Biochemist: The target is a DUF2399 domain-containing protein from Bacillaceae, possibly just one domain of it: MDMLVKEGCTLYYSGDLDPEGISMAERLLHRYPGQAKLWKMDIESYYKSISDVELTDERLSKLESITTPELQPVVEEMKKKKRAGYQEALV

The starting design is an 88-residue minibinder: HFFFFIIAEFRRKSGKIGYVRATFDDEAELGPNYLLLEGEDEKNRSISREFDLDRDREKILAFLSELFPSPALARVYFNLLKDIRDLQ

Predicted complex (target, then binder):
Amino acid sequence: MDMLVKEGCTLYYSGDLDPEGISMAERLLHRYPGQAKLWKMDIESYYKSISDVELTDERLSKLESITTPELQPVVEEMKKKKRAGYQEALV
Amino acid sequence: HFFFFIIAEFRRKSGKIGYVRATFDDEAELGPNYLLLEGEDEKNRSISREFDLDRDREKILAFLSELFPSPALARVYFNLLKDIRDLQ
């Protein structure tokens, strides 16, 4: 993916606000530092998209490996609420 | 359920800002590899088209080549979409 970065492309990513989506967002930020940005994955977006889907402890355990500071507000609230948010609700 | 969208933003030779938006949804009615591609061409015409990410490789690459300033960028963006889908 070095060509997109070298050509000065900016990437804006948005995925589901659940442990798997947060893990994917972190992978992209680490792979494309300075070029990848998150969109609608902040805590305000989480509150707007929150659903009745309860997260199992197994899925919540995936949040323990997330170290990206930008994602921490959502990670901490998701641990409290134990609910997923869906990006379709935000579009 | 696996849903994401990603926008590539870039500067064209004309100085104009170009973009390509991809939306992926594995629960779409058209199938588990649904991909919507959208953008504006050099003449500011909005174009969009639905694809199957696995079945329509050559059609996807041709469409992306109309939006990106080079075929090489189109191929890299396509590979990014596949990588994101496959990393779940």
């Amino acid at each position: 993916m070095d060509m997109l970065v070298k050509e000065g492309c900016t990437l804006y990513y948005s995925g589901d606000l659940d442990p798997e989506g947060i893990s994917m967002a972190e992978r992209l930020l680490h792979r494309y530092p300075g070029q990848a940005k998150l969109w609608k994955m902040d805590i305000e977006s989480y509150y707007k998209s929150i659903s009745d889907v309860e997260l199992t402890d197994e899925r919540l355990s995936k949040l323990e490996s997330i170290t990206t500071p930008e994602l921490q507000p959502v990670v901490e609230e998701m641990k409290k609420k134990k609910r997923a948010g869906y990006q379709e609700a935000l579009v | 359920h696996f849903f994401f969208f990603i926008i590539a933003e870039f500067r064209r030779k004309s100085g104009k800002i170009g973009y390509v938006r991809a939306t992926f949804d594995d629960e779409a009615e058209l199938g588990p590899n649904y991909l919507l591609l959208e953008g504006e061409d050099e003449k500011n015409r909005s174009i969009s088209r639905e694809f199957d990410l696995d079945r329509d490789r050559e059609k996807i690459l041709a469409f992306l080549s109309e939006l990106f300033p080079s075929p090489a960028l189109a191929r890299v963006y396509f590979n990014l979409l596949k990588d994101i889908r496959d990393l779940q």

Where do they meet?

Structural biologist: The binder's first strand pairs with a target strand through backbone hydrogen bonds to T10, Y12 and S14. Its second helix lies across a largely hydrophobic surface that includes target M3, L4, M24, L28 and Y32. All structures and outcomes here are computed predictions, unconfirmed by experiment.

Biochemist: What does F3W do in the binder's first strand?

Structural biologist: The calculation has no preference, so the starting design stays. Phenylalanine rests against target Q87 and E88, whereas the larger tryptophan only grazes them, along with G15 and D16.

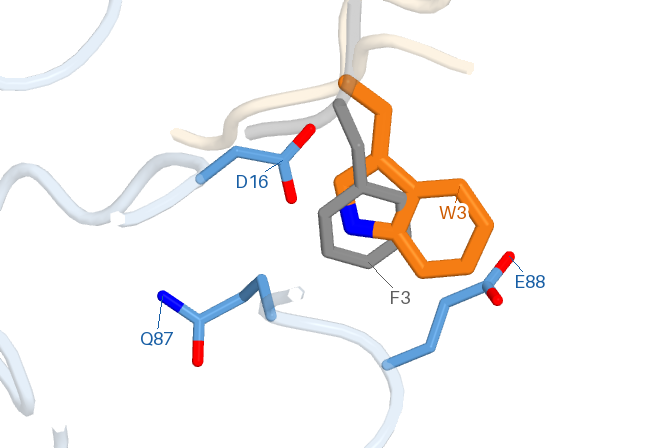
F3W near target D16, Q87 and E88, with the old side chain gray, the new one orange and target residues blue. Throughout, dashed lines are the polar contacts of just the one model drawn; some don't hold up in repeat predictions, and the text doesn't count them.

Biochemist: And E9Q, farther along that strand?

Structural biologist: It is neutral and is not kept. Glutamine preserves the backbone bond to target T10 and adds a hydrogen bond to target Y12, with no evident benefit.

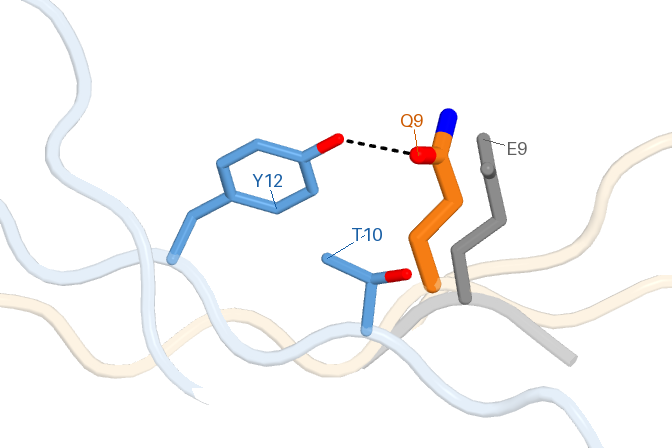
E9Q beside target T10 and Y12.

Biochemist: What about E9Y/L80M, spanning the strand and the second helix?

Structural biologist: The calculation disfavors it. Tyrosine still meets target T10 and Y12, and methionine still meets target L11 and Y32. Binder I7 loses contact with target Y12, which may contribute, but neither mutation can be singled out.

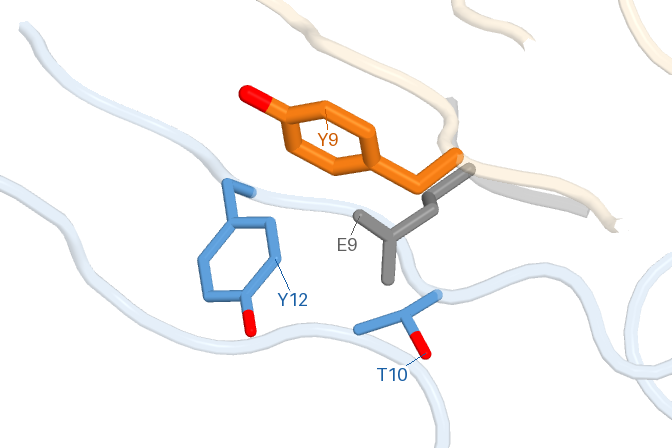
E9Y beside target T10 and Y12.

Biochemist: How does F5V/I6L fare in the middle of the strand?

Structural biologist: It is strongly favored and becomes the current lead. Valine keeps the backbone bond to target S14 and the contact with W39, giving up phenylalanine's packing against S14 and V91. Leucine, like isoleucine, lies against target Y13. Elsewhere, binder F3 gains a backbone bond to target D16 and binder Q88 bonds to the backbone of target E20, though binder L80 leaves target L11. The pair may let the strand settle and extend its pairing, but their shares cannot be separated.

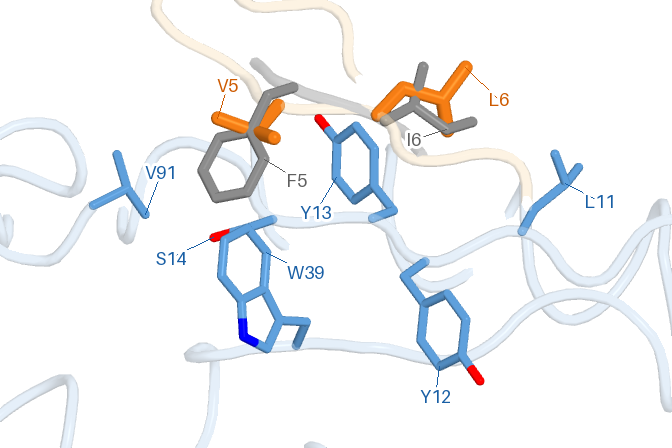
F5V/I6L with target L11, Y12, Y13, S14, W39 and V91.

Biochemist: On that background, what does the loop mutation P69I do?

Structural biologist: It makes no real difference and is left out. Proline has no stable contact with the target, and isoleucine merely brushes target E7.

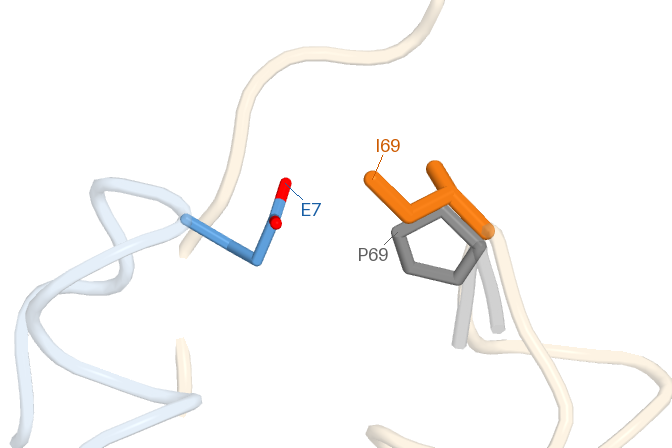
P69I near target E7.

Biochemist: And V5I, back in the strand?

Structural biologist: That candidate ties with the current lead, so valine stays. Isoleucine, also beta-branched and suited to a strand, holds target S14 and W39 and reaches V91, while binder Q88 loses its bond to target E20.

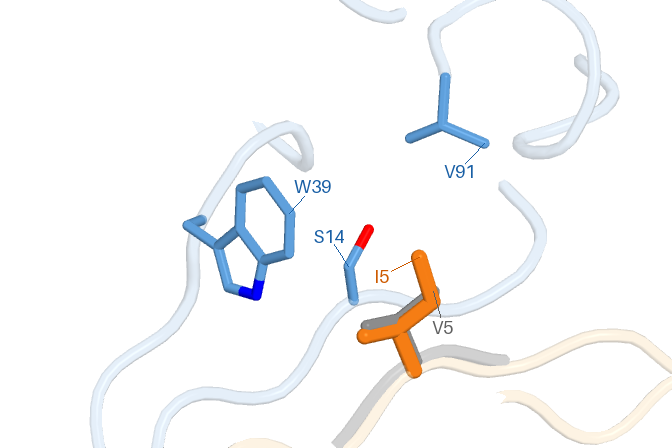
V5I with target S14, W39 and V91.

Biochemist: What happens next door with L6Q?

Structural biologist: The calculation strongly disfavors it. Glutamine trades packing against target Y13 for a hydrogen bond to the backbone of target Y12. Binder F3 loses a bond to target D16, and binder I84 leaves target M24 and L28, although binder F2 and F4 gain contacts. A polar amide probably fits poorly where strand and helix share a hydrophobic surface.

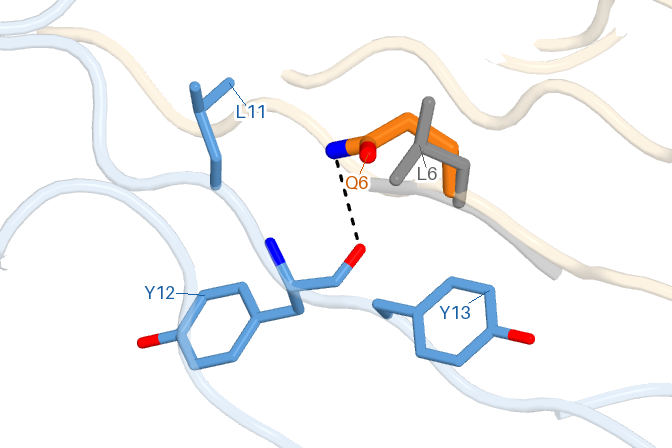
L6Q with target L11, Y12 and Y13.

Biochemist: How about V5H/R21F, which also involves the second strand?

Structural biologist: This pair is disfavored. Histidine retains valine's contacts with target S14 and W39, while phenylalanine loses arginine's faint touch on target W39 and V91. Binder F3 also parts from target V91, and binder Q88 from target E20. Either mutation could be responsible.

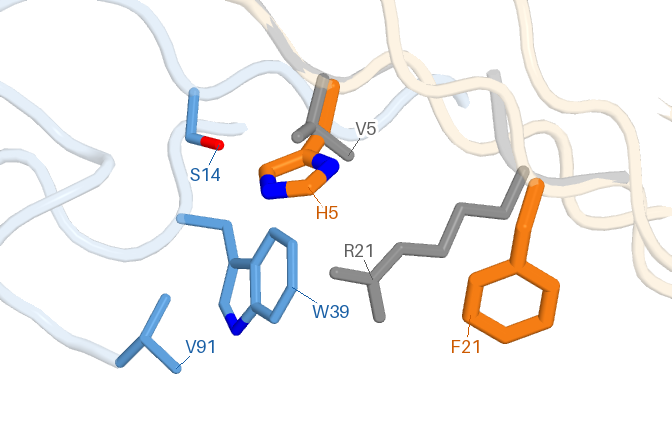
V5H/R21F with target S14, W39 and V91.

Biochemist: What does E9Q do on the current lead?

Structural biologist: Again the calculation is indifferent, and glutamate stays. The same extra hydrogen bond to target Y12 appears, with the backbone pairing to target T10 intact.

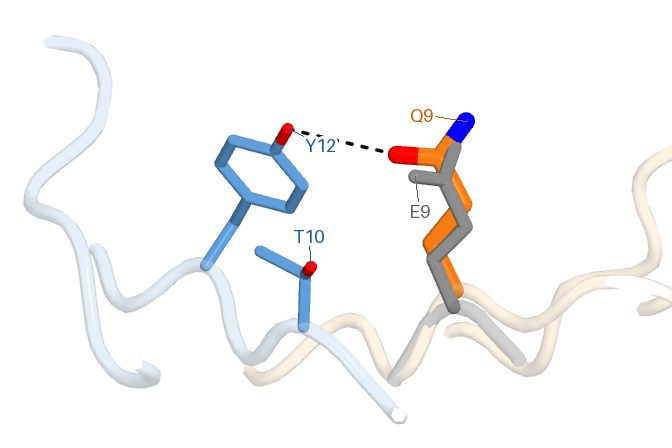
E9Q with target T10 and Y12.

Biochemist: And F2N/L87N, near the binder's two ends?

Structural biologist: It is favored and takes over as the current lead. Binder position 2 only skims target D16 with either side chain. At the helix end, leucine's contact with target M24 gives way to asparagine's with R27. Binder Q88 shifts from target E20 to touch G21 and hydrogen-bond to Y13. A polar residue may suit the arginine's neighborhood, though this candidate isolates neither mutation.

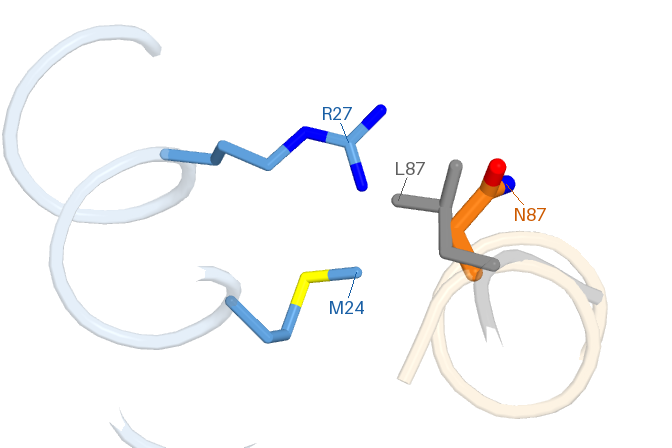
L87N with target M24 and R27.

Biochemist: What comes of A8M in the first strand?

Structural biologist: The result is level, so it is not carried forward. Alanine hardly reaches target T10 and L11, while methionine extends to L4, C9 and L11. However, binder F10 loses target C9 and binder L73 loses target L4 and E7, so the longer side chain may simply displace its neighbors.

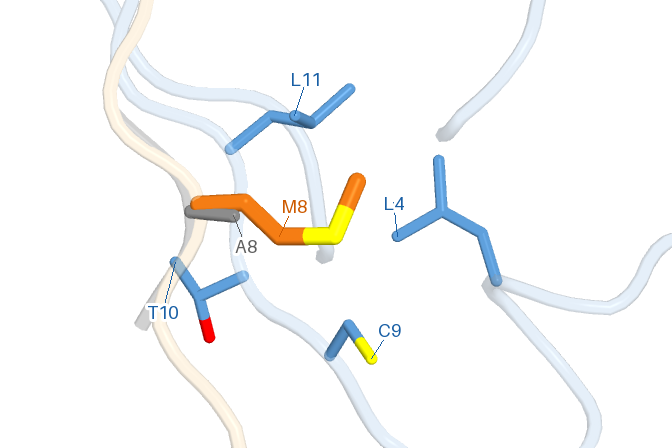
A8M with target L4, C9, T10 and L11.

Biochemist: And E9K/R21V, across the two strands?

Structural biologist: That is heavily disfavored by the calculation. Previously, binder E9 pairs with target T10 and lies against Y12, and binder R21 grazes target W39 and V91. The mutant cannot be placed reliably on the target, so there are no new contacts to explain the result.

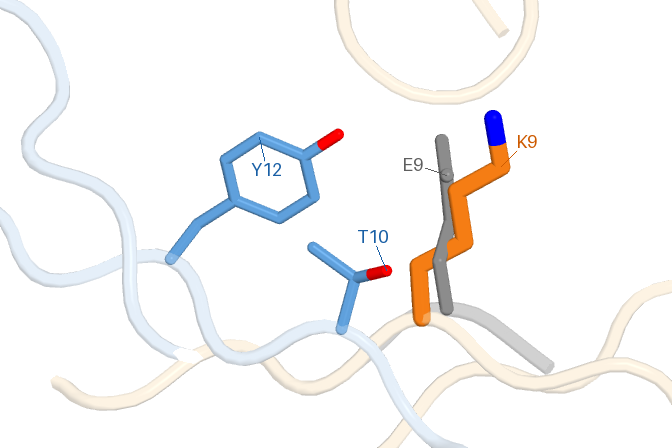
E9K with target T10 and Y12.

Biochemist: What about L80W/N87L in the second helix?

Structural biologist: It comes out disfavored. Tryptophan adds target L28 and R31 to leucine's contact with Y32, and hydrogen-bonds to that tyrosine. Binder L87 regains target M24 while keeping R27. But binder D83 loses its salt bridge to target R31, binder I84 loses target L28, and binder Q88 loses its bond to target Y13. The added bulk may crowd out more useful interactions.

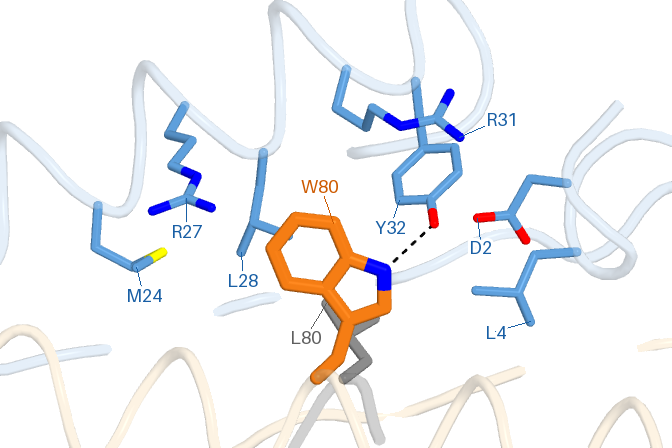
L80W among target residues including L28, R31 and Y32.

Biochemist: How does V76S fare, earlier in that helix?

Structural biologist: The calculation favors it, making it the current lead. Serine keeps valine's contacts with target M3 and L4 and adds a hydrogen bond to the M3 backbone. Binder A72 now touches target M3, and binder L80 touches target L4. The small hydroxyl side chain plausibly lets the helix sit closer while satisfying a backbone polar group.

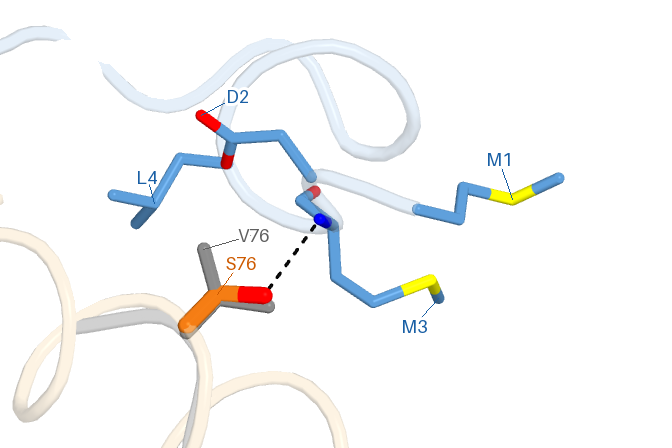
V76S with target M1, D2, M3 and L4.

Biochemist: And D25E/I84R, in the second strand and second helix?

Structural biologist: Together they are disfavored. Glutamate, like aspartate, leaves a negative charge near target E88. Arginine keeps target Y13 and M24 and hydrogen-bonds to Y13, but lacks isoleucine's contact with L28. Binder Q88 loses target Y13 and G21, so arginine may be competing with it while bringing charge into a hydrophobic patch. Neither mutation appears alone, however.

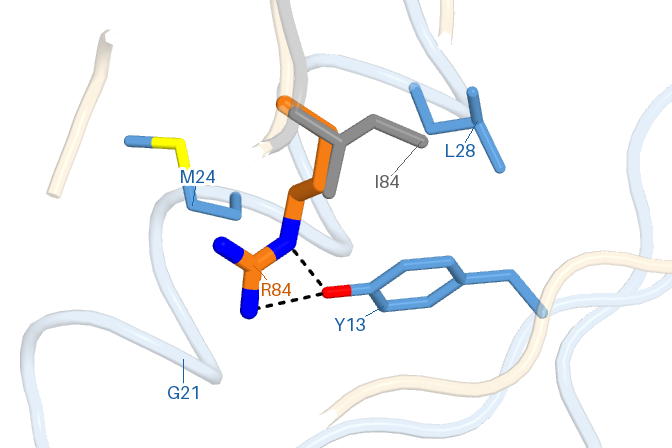
I84R with target Y13, G21, M24 and L28.

Biochemist: What does V5A/L80I do?

Structural biologist: The calculation disfavors this candidate. Both positions keep their partners: target S14 and W39 for alanine, target L4 and Y32 for isoleucine. Yet binder S76 loses both its bond and its packing with target M3. Alanine's weaker strand preference or isoleucine's branching within a helix might shift the fit.

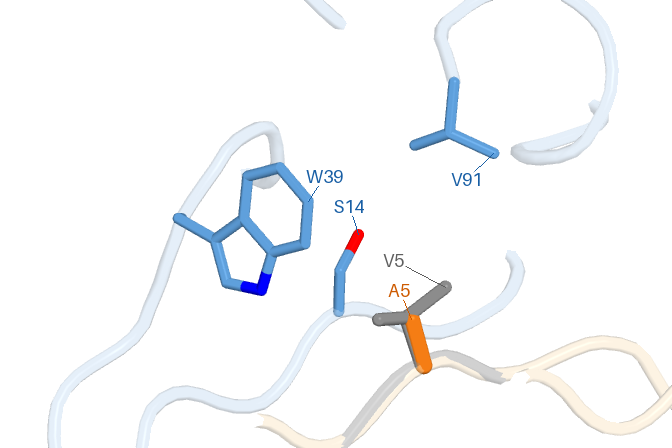
V5A with target S14, W39 and V91.

Biochemist: And R12K/K82Q, in the first strand and second helix?

Structural biologist: It is neither favored nor disfavored, and the current lead stands. Neither position steadily touches the target before or after.

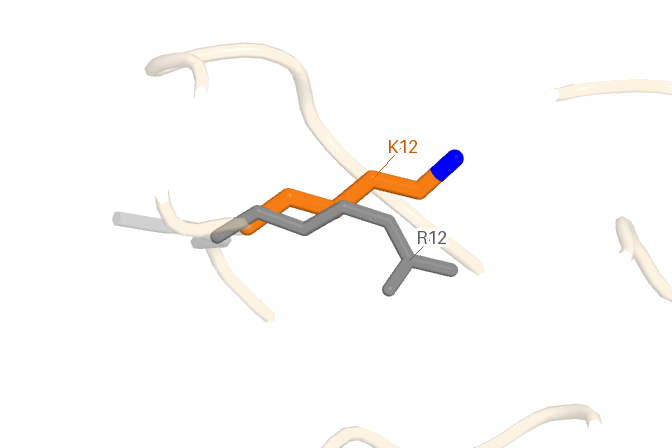
R12K, with no target residue close enough to be drawn.

Biochemist: Which design is best overall?

Structural biologist: The one carrying F2N/F5V/I6L/V76S/L87N, which is strongly favored over the start and has a confidently predicted interface: HNFFVLIAEFRRKSGKIGYVRATFDDEAELGPNYLLLEGEDEKNRSISREFDLDRDREKILAFLSELFPSPALARSYFNLLKDIRDNQ

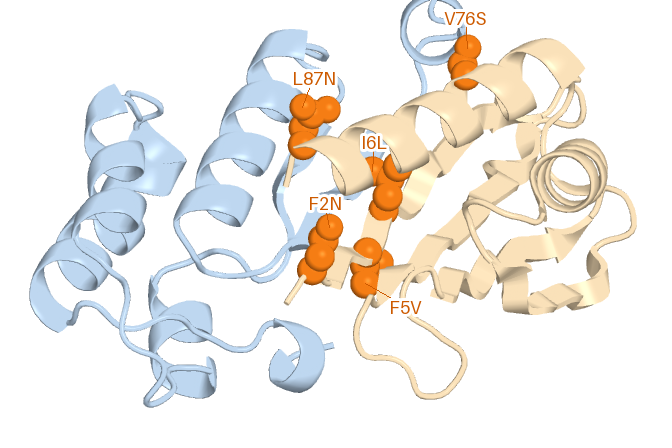
The final complex, with the target pale blue, the binder pale orange and side chains that differ from the start as orange spheres.

Biochemist: So what does this target want from a binder?

Structural biologist: The predictions favor a strand whose positions 3, 5, 7 and 9 pair with the backbone of target D16, S14, Y12 and T10. Valine or isoleucine suits binder position 5, beside target W39, together with hydrophobic leucine at 6. Position 9 accepts glutamate or glutamine.

On the binder's helix, they favor a small hydrogen-bonding serine at 76 against target M3, with aliphatic L73, L80 and I84 covering the hydrophobic surface. Polar residues complete the edge: binder D83 with target R31, binder N87 with target R27, and binder Q88 with target Y13.

They argue most directly against glutamine at binder position 6. On the less certain evidence of paired mutations, they also discourage histidine or alanine at 5, lysine or tyrosine at 9, replacing leucine at 80, and arginine at 84. Extra bulk or an extra hydrogen bond is not enough in itself, especially when it displaces a neighbor's contacts.